A serine stands at the start of a helix in the target, a bacterial STAS domain-containing protein, presenting a small hydroxyl group among bulkier neighbors. The rest of the site includes a hydrophobic stretch of isoleucine, leucine, valine and methionine, and an acidic edge of glutamates.

Target sequence: MSNFTINTEKSADIFIVRSNGYLDENGGAAVFSAVNKELPAGCNKVILNLKESPVINSQGIAQIIELSEIIVDEKGGELAFVGLSDLTYGVFKMVGLLQMGNPFESETEAIEAMRQ

The binder is a nanobody, whose variable loops, CDR1, CDR2 and CDR3, extend from a conserved framework.

Starting nanobody sequence: QVQLQESGGGLVQPGGSLRLSCAASGFTPNVLIMSWVRQAPGEGREWVSDIVADGSGTFYADSVKGRFTIARDNVKNTLYLLMDSLKSDDTAVYYCARLVRLSPDSPRRVEFHWGQGTQVTVSS

In silico complex, binder last:
């Protein structure tokens, strides 16, 4: 039986969320909740590591869009995506998510880009 | 203004097949993803299948993988769900849905547009 899991990590001023599993309505909501509940006050740099979530449906996409609007538009923060599959990259590009957050192949690359 | 209309549902015996159609009337720009979603009596909605509007990818729920096929015809502006090896657990109202971008000025603003639904009943 497959399940959805999340791991979070705070690295200095960067909050990292790592998902494992299918990004459907439930998976997307779990990512959304993890960020909303655990994002430290004053932290506005978020990495979504989706390497272990290569499959996403339209409801998961909608959840990621809403989260991205909160991080970038409402909080004025920075967003990075790590490990996008061919499918998720194409959809993220089409919906404009790659204009909100930059894609990287690894967390190391994303962290280096977000440090100032 | 009705935008999406499903058809092709009905009563079928277990092991049977159906083809659902979803016709769109009028023009709807910026369709990103087209979907089939079902809801059985007394249950929540279950996402059955998605297809990216440009045809670059499809997804199927585990419960239907290998038995159902999503397809589209952009000339006719029609979405299909080909259902084979039907089981009583497939009994539900089937809706077509589209994830659309609301405005070119707000590319992250999206919403689902829903059809009216078509009943599929698999009688054991």
């Amino acid at each position: 039986m497959s399940n959805f899991t999340i791991n979070t990590e705070k690295s200095a001023d960067i909050f990292i969320v790592r998902s494992n599993g299918y990004l459907d309505e439930n998976g997307g909501a779990a990512v959304f909740s993890a960020v909303n509940k655990e994002l430290p006050a004053g932290c506005n740099k978020v990495i979504l590591n989706l390497k272990e979530s290569p499959v996403i449906n339209s409801q998961g996409i909608a959840q990621i869009i809403e989260l991205s609007e909160i991080i970038v538009d409402e909080k004025g923060g920075e967003l990075a995506f790590v490990g996008l599959s061919d499918l998720t990259y194409g959809v993220f590009k089409m919906v404009g998510l790659l204009q909100m957050g930059n894609p990287f192949e690894s967390e190391t690359e994303a962290i280096e880009a977000m440090r100032q | 203004q009705v935008q999406l209309q499903e058809s092709g549902g009905g009563l079928v015996q277990p092991g049977g097949s159906l083809r659902l159609s979803c016709a769109a009337s009028g023009f709807t720009p910026n369709v990103l993803i087209m979907s089939w979603v079902r809801q059985a009596p007394g249950e929540g909605r279950e996402w059955v299948s998605d297809i990216v509007a440009d045809g670059s990818g499809t997804f199927y729920a585990d419960s239907v993988k290998g038995r159902f096929t999503i397809a589209r015809d952009n000339v006719k502006n029609t979405l299909y769900l080909l259902m084979d090896s039907l089981k009583s657990d497939d009994t539900a109202v089937y809706y077509c849905a589209r994830l659309v971008r609301l405005s070119p000025d707000s590319p992250r603003r999206v919403e689902f547009h829903w059809g009216q639904g078509t009943q599929v009943t698999v009688s054991s």

Residues are numbered sequentially along each chain, not by an antibody scheme. All structures and binding effects described here come from computation, and none has been measured. Each variant is built on the best design so far, the incumbent, and compared with it. The first incumbent is the starting nanobody, which cannot be placed on the target with confidence.

The first variant, R108D+V110Y in CDR3, is predicted to diminish binding. It reverses a positive charge and replaces a compact valine with a large aromatic ring. Neither design has a reliable pose, so contacts cannot explain the loss, and the effects of the edits cannot be separated.

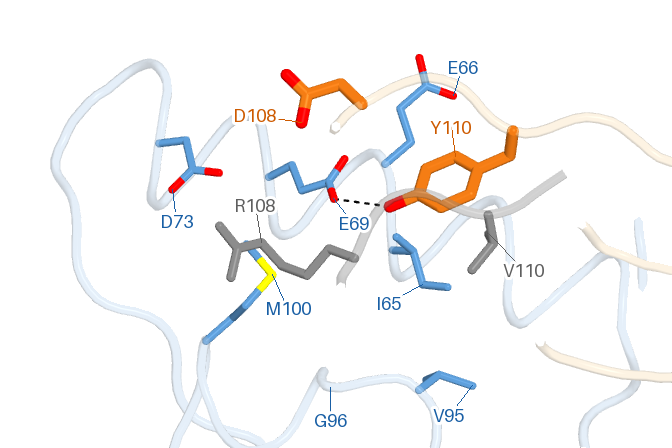
R108D+V110Y is shown with target Ile65, Glu66, Glu69 and Asp73, with old side chains in gray, new ones in orange and target residues in blue. In every panel, a dashed line is a polar contact in that particular model; the discussion ignores those that don't recur across predictions.

With V110I, predicted binding is essentially unchanged. Isoleucine keeps the branched, hydrophobic character of valine and adds only a methylene group, which may be why CDR3 accepts it. The pose remains uncertain, and the edit is not carried forward.

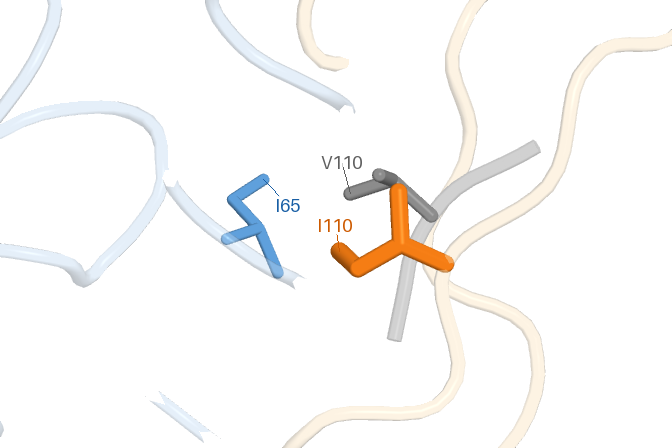
V110I is shown with target Ile65.

R108N+V110Y is expected to be a weaker binder than the starting design. Here the CDR3 arginine becomes a neutral amide. Both paired variants so far remove that positive charge and introduce tyrosine, so either change could be responsible, and there are no dependable contacts to decide between them.

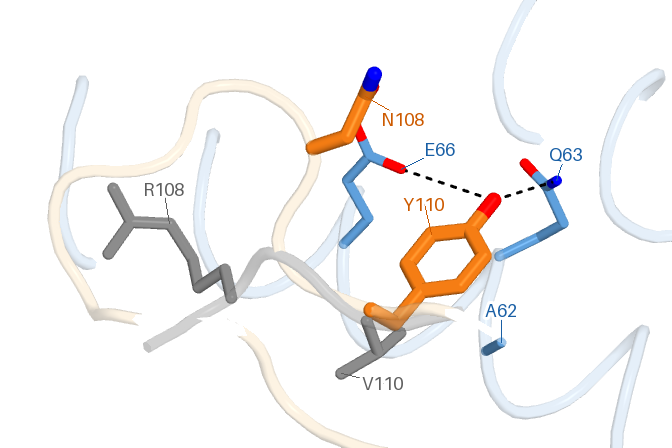
R108N+V110Y appears with target Ala62, Gln63 and Glu66, the old binder laid onto the new pose.

F112N, further along CDR3, is predicted to be damaging. Trading phenylalanine for a small polar amide gives up a broad nonpolar surface. That surface might serve the interface or the nanobody's own fold, but the uncertain pose leaves the question open.

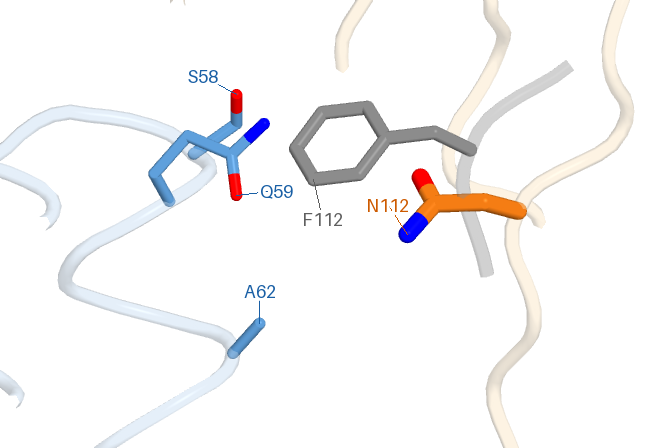
F112N is shown with target Ser58, Gln59 and Ala62.

S35D+L99T is expected to reduce affinity. The CDR1 edit turns a hydroxyl into a carboxylate, which is costly to bury, while the CDR3 edit makes a hydrophobic side chain shorter and more polar. Without a trustworthy pose, both are only possible causes.

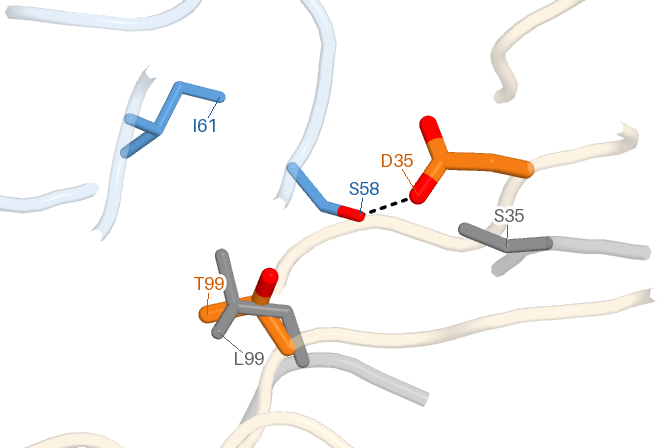
S35D+L99T is shown with target Ser58 and Ile61.

Predicted binding is reduced by L99H. This edit stands alone, so it suggests that CDR3 position 99 prefers aliphatic leucine to a polar ring, a reading consistent with the threonine variant. No reliable contacts confirm the reason, and the starting design remains the incumbent.

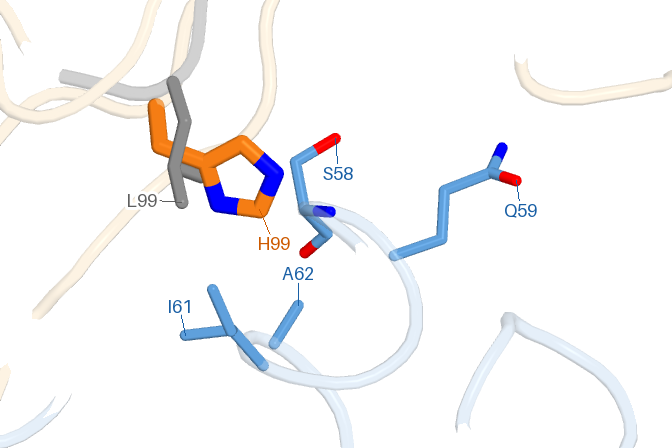
L99H is shown with target Ser58, Gln59, Ile61 and Ala62.

D54A, in CDR2, is predicted to boost binding. The nanobody now adopts a credible pose, in which its Ala54 just grazes target Met94. So light a contact is unlikely to explain the whole gain. More plausibly, aspartate places a water-seeking charge beside a nonpolar methionine, and a methyl group relieves the mismatch. The D54A variant becomes the incumbent.

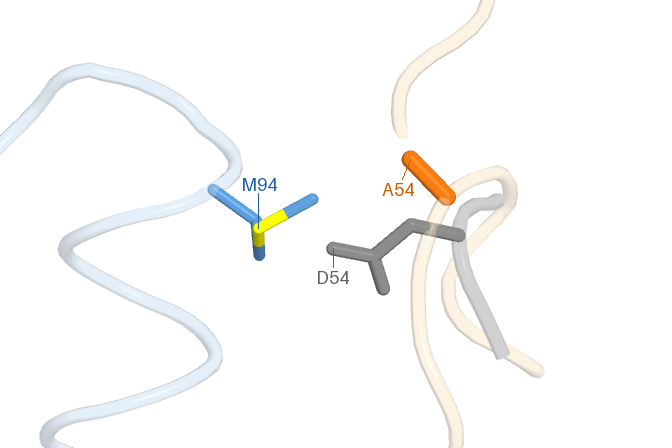
D54A appears with target Met94, the old binder laid onto the new pose.

L32N, in CDR1, is predicted to diminish binding sharply. In the incumbent, Leu32 brushes target Ile65 and Val95, whereas the asparagine variant has no dependable pose. An amide is a poor partner for those hydrocarbon side chains, although the loss is larger than such glancing contacts would suggest. Leucine may also help to shape its own loop.

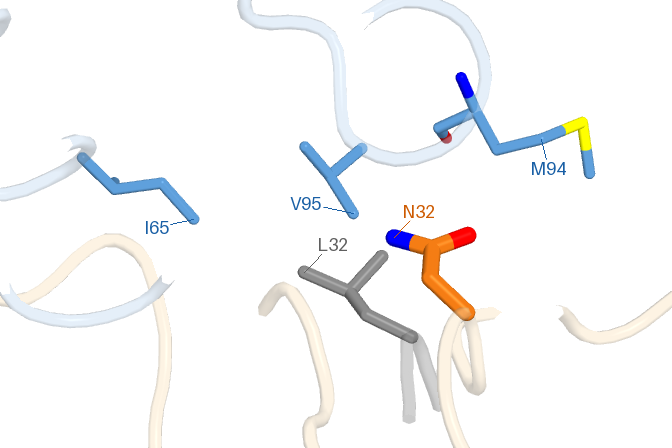
L32N is shown with target Ile65, Met94 and Val95.

R109E is expected to be a much weaker binder. Arg109 of CDR3 lies against target Glu69 and forms a salt bridge with target Asp73. With glutamate in its place, the complex is no longer confidently modelled. The likely reason is electrostatic: reversing the charge turns attraction to this acidic edge into repulsion.

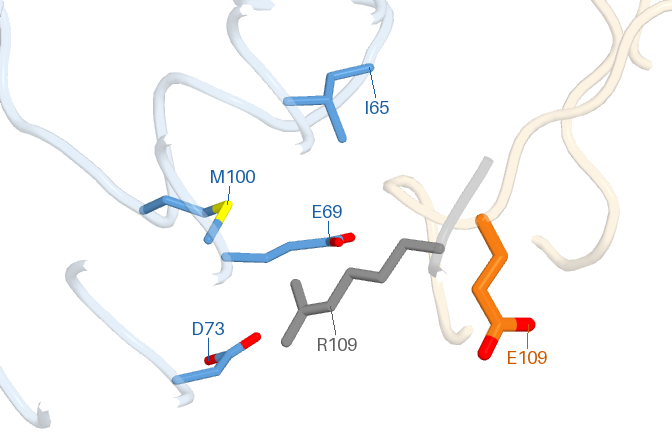
R109E is shown with target Ile65, Glu69, Asp73 and Met100.

D50I, in CDR2, is predicted to be severely damaging. The binder's Asp50 rests against target Ser58 and hydrogen-bonds to both its backbone and its side chain. An isoleucine side chain cannot form such bonds, and the variant has no settled pose. The contrast with D54A shows that the value of an aspartate depends on whether it has a polar partner.

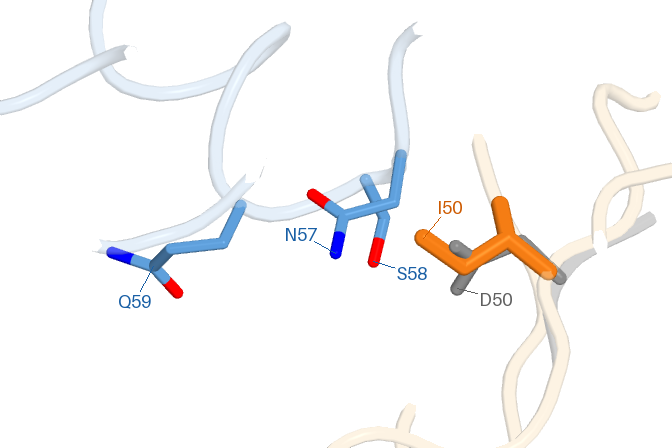
D50I appears with target Asn57, Ser58 and Gln59, the variant laid onto the earlier design's pose.

With F59Y, also in CDR2, predicted binding is greatly reduced. The incumbent's Phe59 sits against target Leu87 and Val91, but the tyrosine variant cannot be placed reliably. Since the side chains differ only by a hydroxyl, a reasonable inference is that this hydrophobic patch offers the added group too little room or no bonding partner.

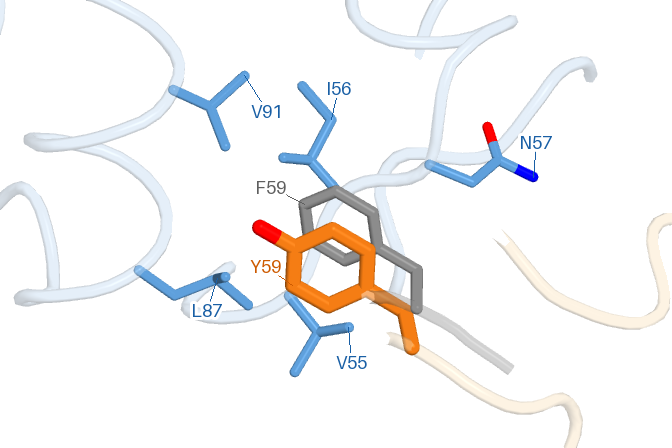
F59Y is shown with target Val55, Asn57, Leu87 and Val91.

V52T+P107K is predicted to diminish binding. Beforehand, Val52 of CDR2 touches target Met94, and Pro107 of CDR3 has no persistent target contact. Afterward, the pose is uncertain. Threonine resembles valine in shape but may present an unwelcome hydroxyl to the methionine, while replacing proline may loosen the loop. This variant does not distinguish the possibilities.

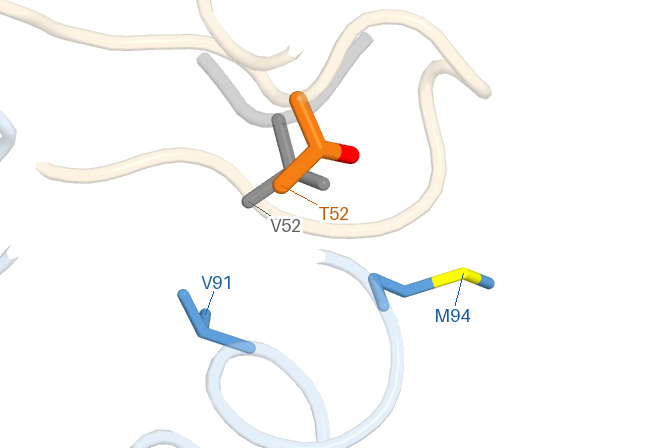
V52T is shown with target Val91 and Met94.

The CDR3 pair S106R+V110Y is expected to reduce affinity substantially. The binder's Ser106 makes no lasting contact, whereas its Val110 nestles against target Ala62 and Ile65. The variant loses this well-defined pose. A tyrosine could be too bulky so close to the helix, but the new arginine may also contribute. The incumbent still carries only D54A.

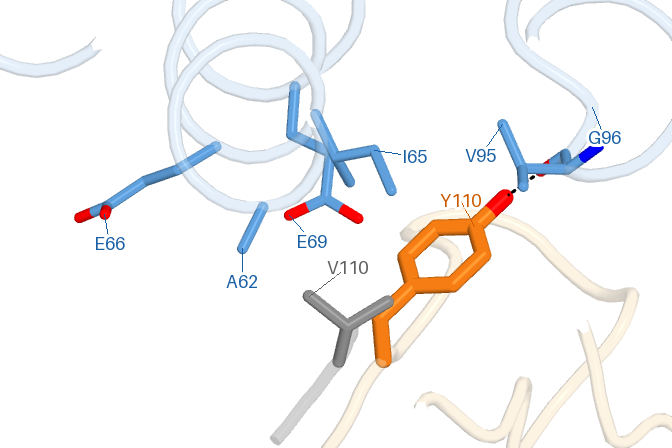
V110Y is shown with target Ala62, Ile65, Glu66 and Glu69.

F59L+P107K is predicted to be advantageous. In CDR2, where Phe59 meets target Leu87 and Val91, the new Leu59 instead meets target Val55 and Asn57. In CDR3, Lys107 lightly touches target Glu69, a contact that proline lacks, and the backbone of binder Arg109 gains a hydrogen bond to the same glutamate.

Lysine suits an acidic neighborhood, and removing proline may let the loop adjust. However, P107K also occurs in the unfavorable pair with V52T, and neither present edit is tested alone, so the gain belongs to the combination. Both join D54A in the new incumbent.

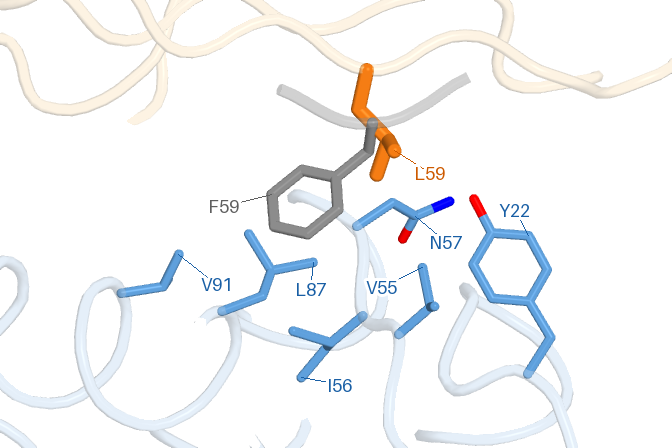
F59L is shown with target Val55, Asn57, Leu87 and Val91.

D50S is predicted to diminish binding greatly. The binder's Asp50 bonds with target Ser58 disappear, and the nanobody takes a different pose, in which its Ser50 hydrogen-bonds to the backbone of target Met94 and touches target Val95. Polarity alone seems insufficient here, perhaps because serine lacks the reach and charge needed to hold the original arrangement.

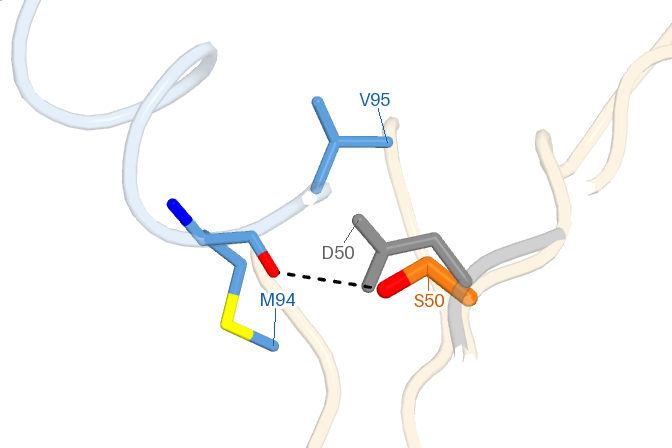
D50S appears with target Met94 and Val95, the old binder laid onto the new pose.

D50Y is expected to be a weaker binder than the incumbent. The tyrosine spreads across target Asn57, Ser58 and Ile61 but does not reproduce aspartate's hydrogen bonds to the serine. Its broader packing may explain why the loss is milder than with isoleucine or serine, yet it does not make up for the missing polar interactions.

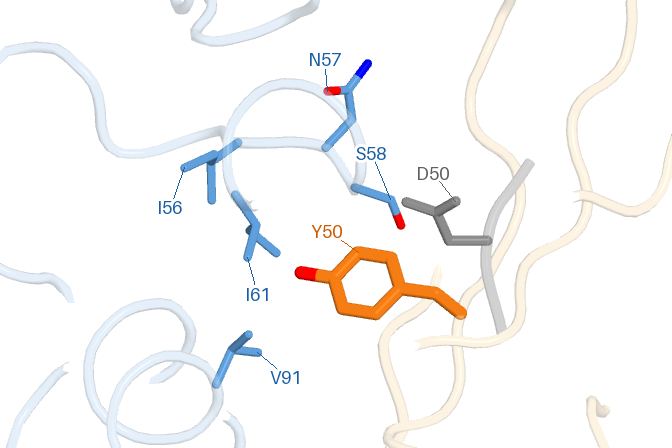
D50Y is shown with target Asn57, Ser58 and Ile61.

V110Y on its own is predicted to be damaging. The incumbent's Val110 contacts target Ile65. Tyrosine keeps that contact and adds both packing and a hydrogen bond with target Glu69, but the rest of the interface shifts. Framework Trp47 exchanges target Gln59 for Tyr22, binder Leu59 exchanges target Asn57 for Leu87, and binder Arg101 loses its hydrogen bond to the backbone of target Val95.

The large ring apparently wins local contacts at the expense of the overall fit. This reading agrees with the losses in every pair containing V110Y and with the tolerance of the smaller isoleucine.

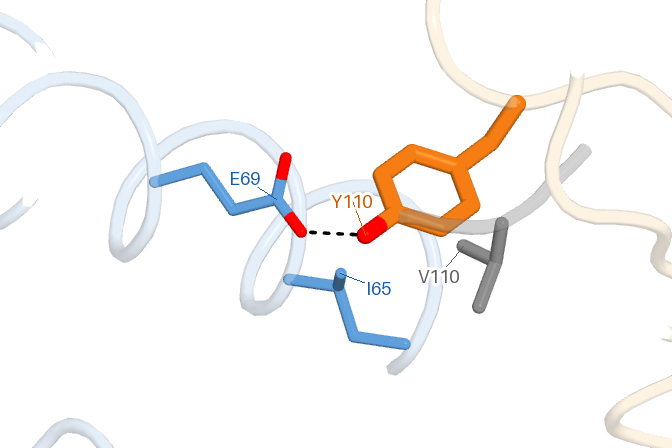
V110Y is shown with target Ile65 and Glu69.

Predicted binding is severely reduced by D50K. Aspartate's hydrogen bonds to target Ser58 give way to a complex with no reliable pose. The serine lies at the amino end of a helix, where exposed backbone NH groups generally welcome a carboxylate. Lysine is longer, positively charged and unable to accept those bonds through its side chain, so it is probably mismatched in both shape and chemistry.

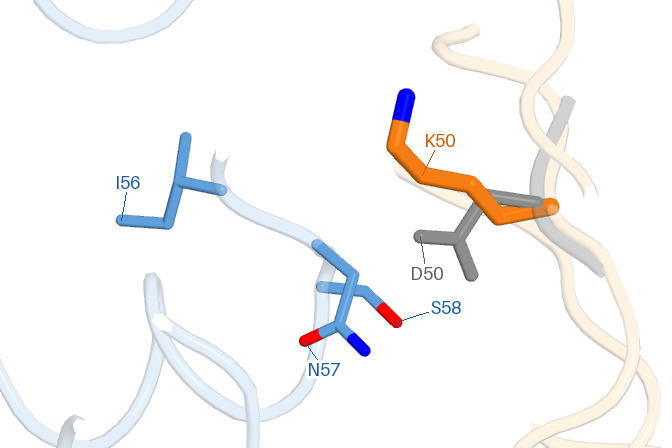
D50K appears with target Ile56, Asn57 and Ser58, the variant laid onto the earlier design's pose.

G57L, in CDR2, is expected to enhance affinity. Glycine makes no consistent target contact, whereas leucine reaches target Leu87 and Val91, the patch covered by binder Phe59 in an earlier incumbent. The binder's Leu59 also gains contact with target Leu87 and leaves target Asn57. The benefit probably comes from burying nonpolar surface beneath these neighboring leucines, and the edit is kept.

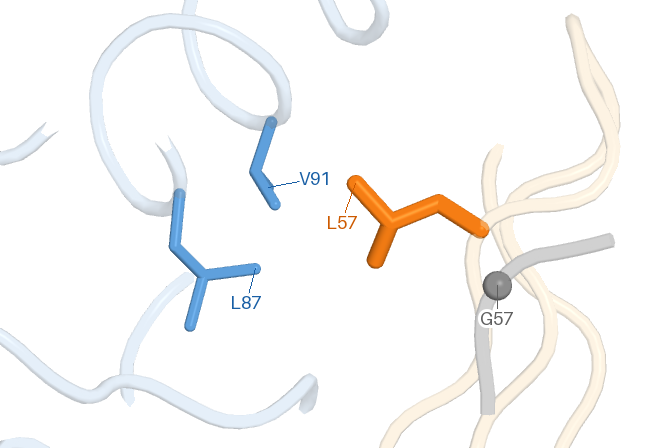
G57L is shown with target Leu87 and Val91.

The best design overall is D54A+G57L+F59L+P107K. It is expected to be a much stronger binder than the starting nanobody, although its modelled interface carries only moderate confidence.

Final nanobody sequence: QVQLQESGGGLVQPGGSLRLSCAASGFTPNVLIMSWVRQAPGEGREWVSDIVAAGSLTLYADSVKGRFTIARDNVKNTLYLLMDSLKSDDTAVYYCARLVRLSPDSKRRVEFHWGQGTQVTVSS

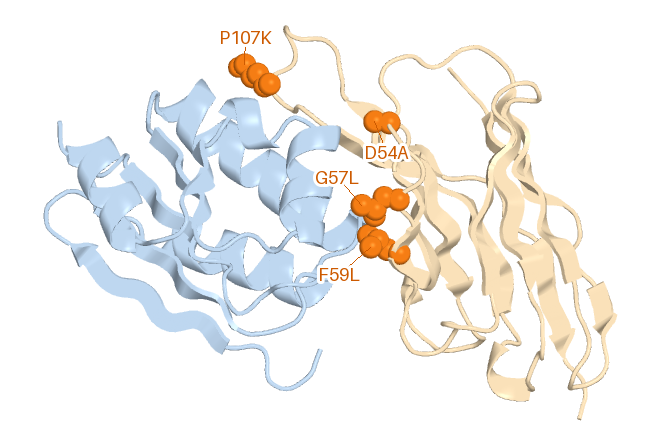
The final complex shows the target in pale blue and the binder in pale orange, with the side chains of D54A+G57L+F59L+P107K as orange spheres.

Against this target, the predictions favor a precise polar anchor surrounded by hydrophobic packing. The anchor is binder Asp50, bonded to the backbone and side chain of target Ser58, and isoleucine, serine, tyrosine and lysine all fall short of it. Binder Ser35 also hydrogen-bonds to that serine. Around them, binder Ile33, Trp47, Leu99 and Phe112 cover the start of the helix, and polar replacements at 99 and 112 are disfavored.

For the target's nonpolar stretch, the predictions favor binder Leu57 and Leu59 over Leu87 and Val91, binder Val52 and Ala54 against Met94, and binder Leu32 against Val95, whose backbone bonds to binder Arg101. An acid at binder position 54, an amide at 32 and tyrosine at 59 are best avoided.

At the acidic edge, the predictions favor keeping binder Arg109 and avoiding glutamate there, while Lys107 has support only together with Leu59. Binder position 110, facing target Ala62 and Ile65, is best filled by valine or the similar isoleucine, since tyrosine reduces predicted binding despite its added contacts.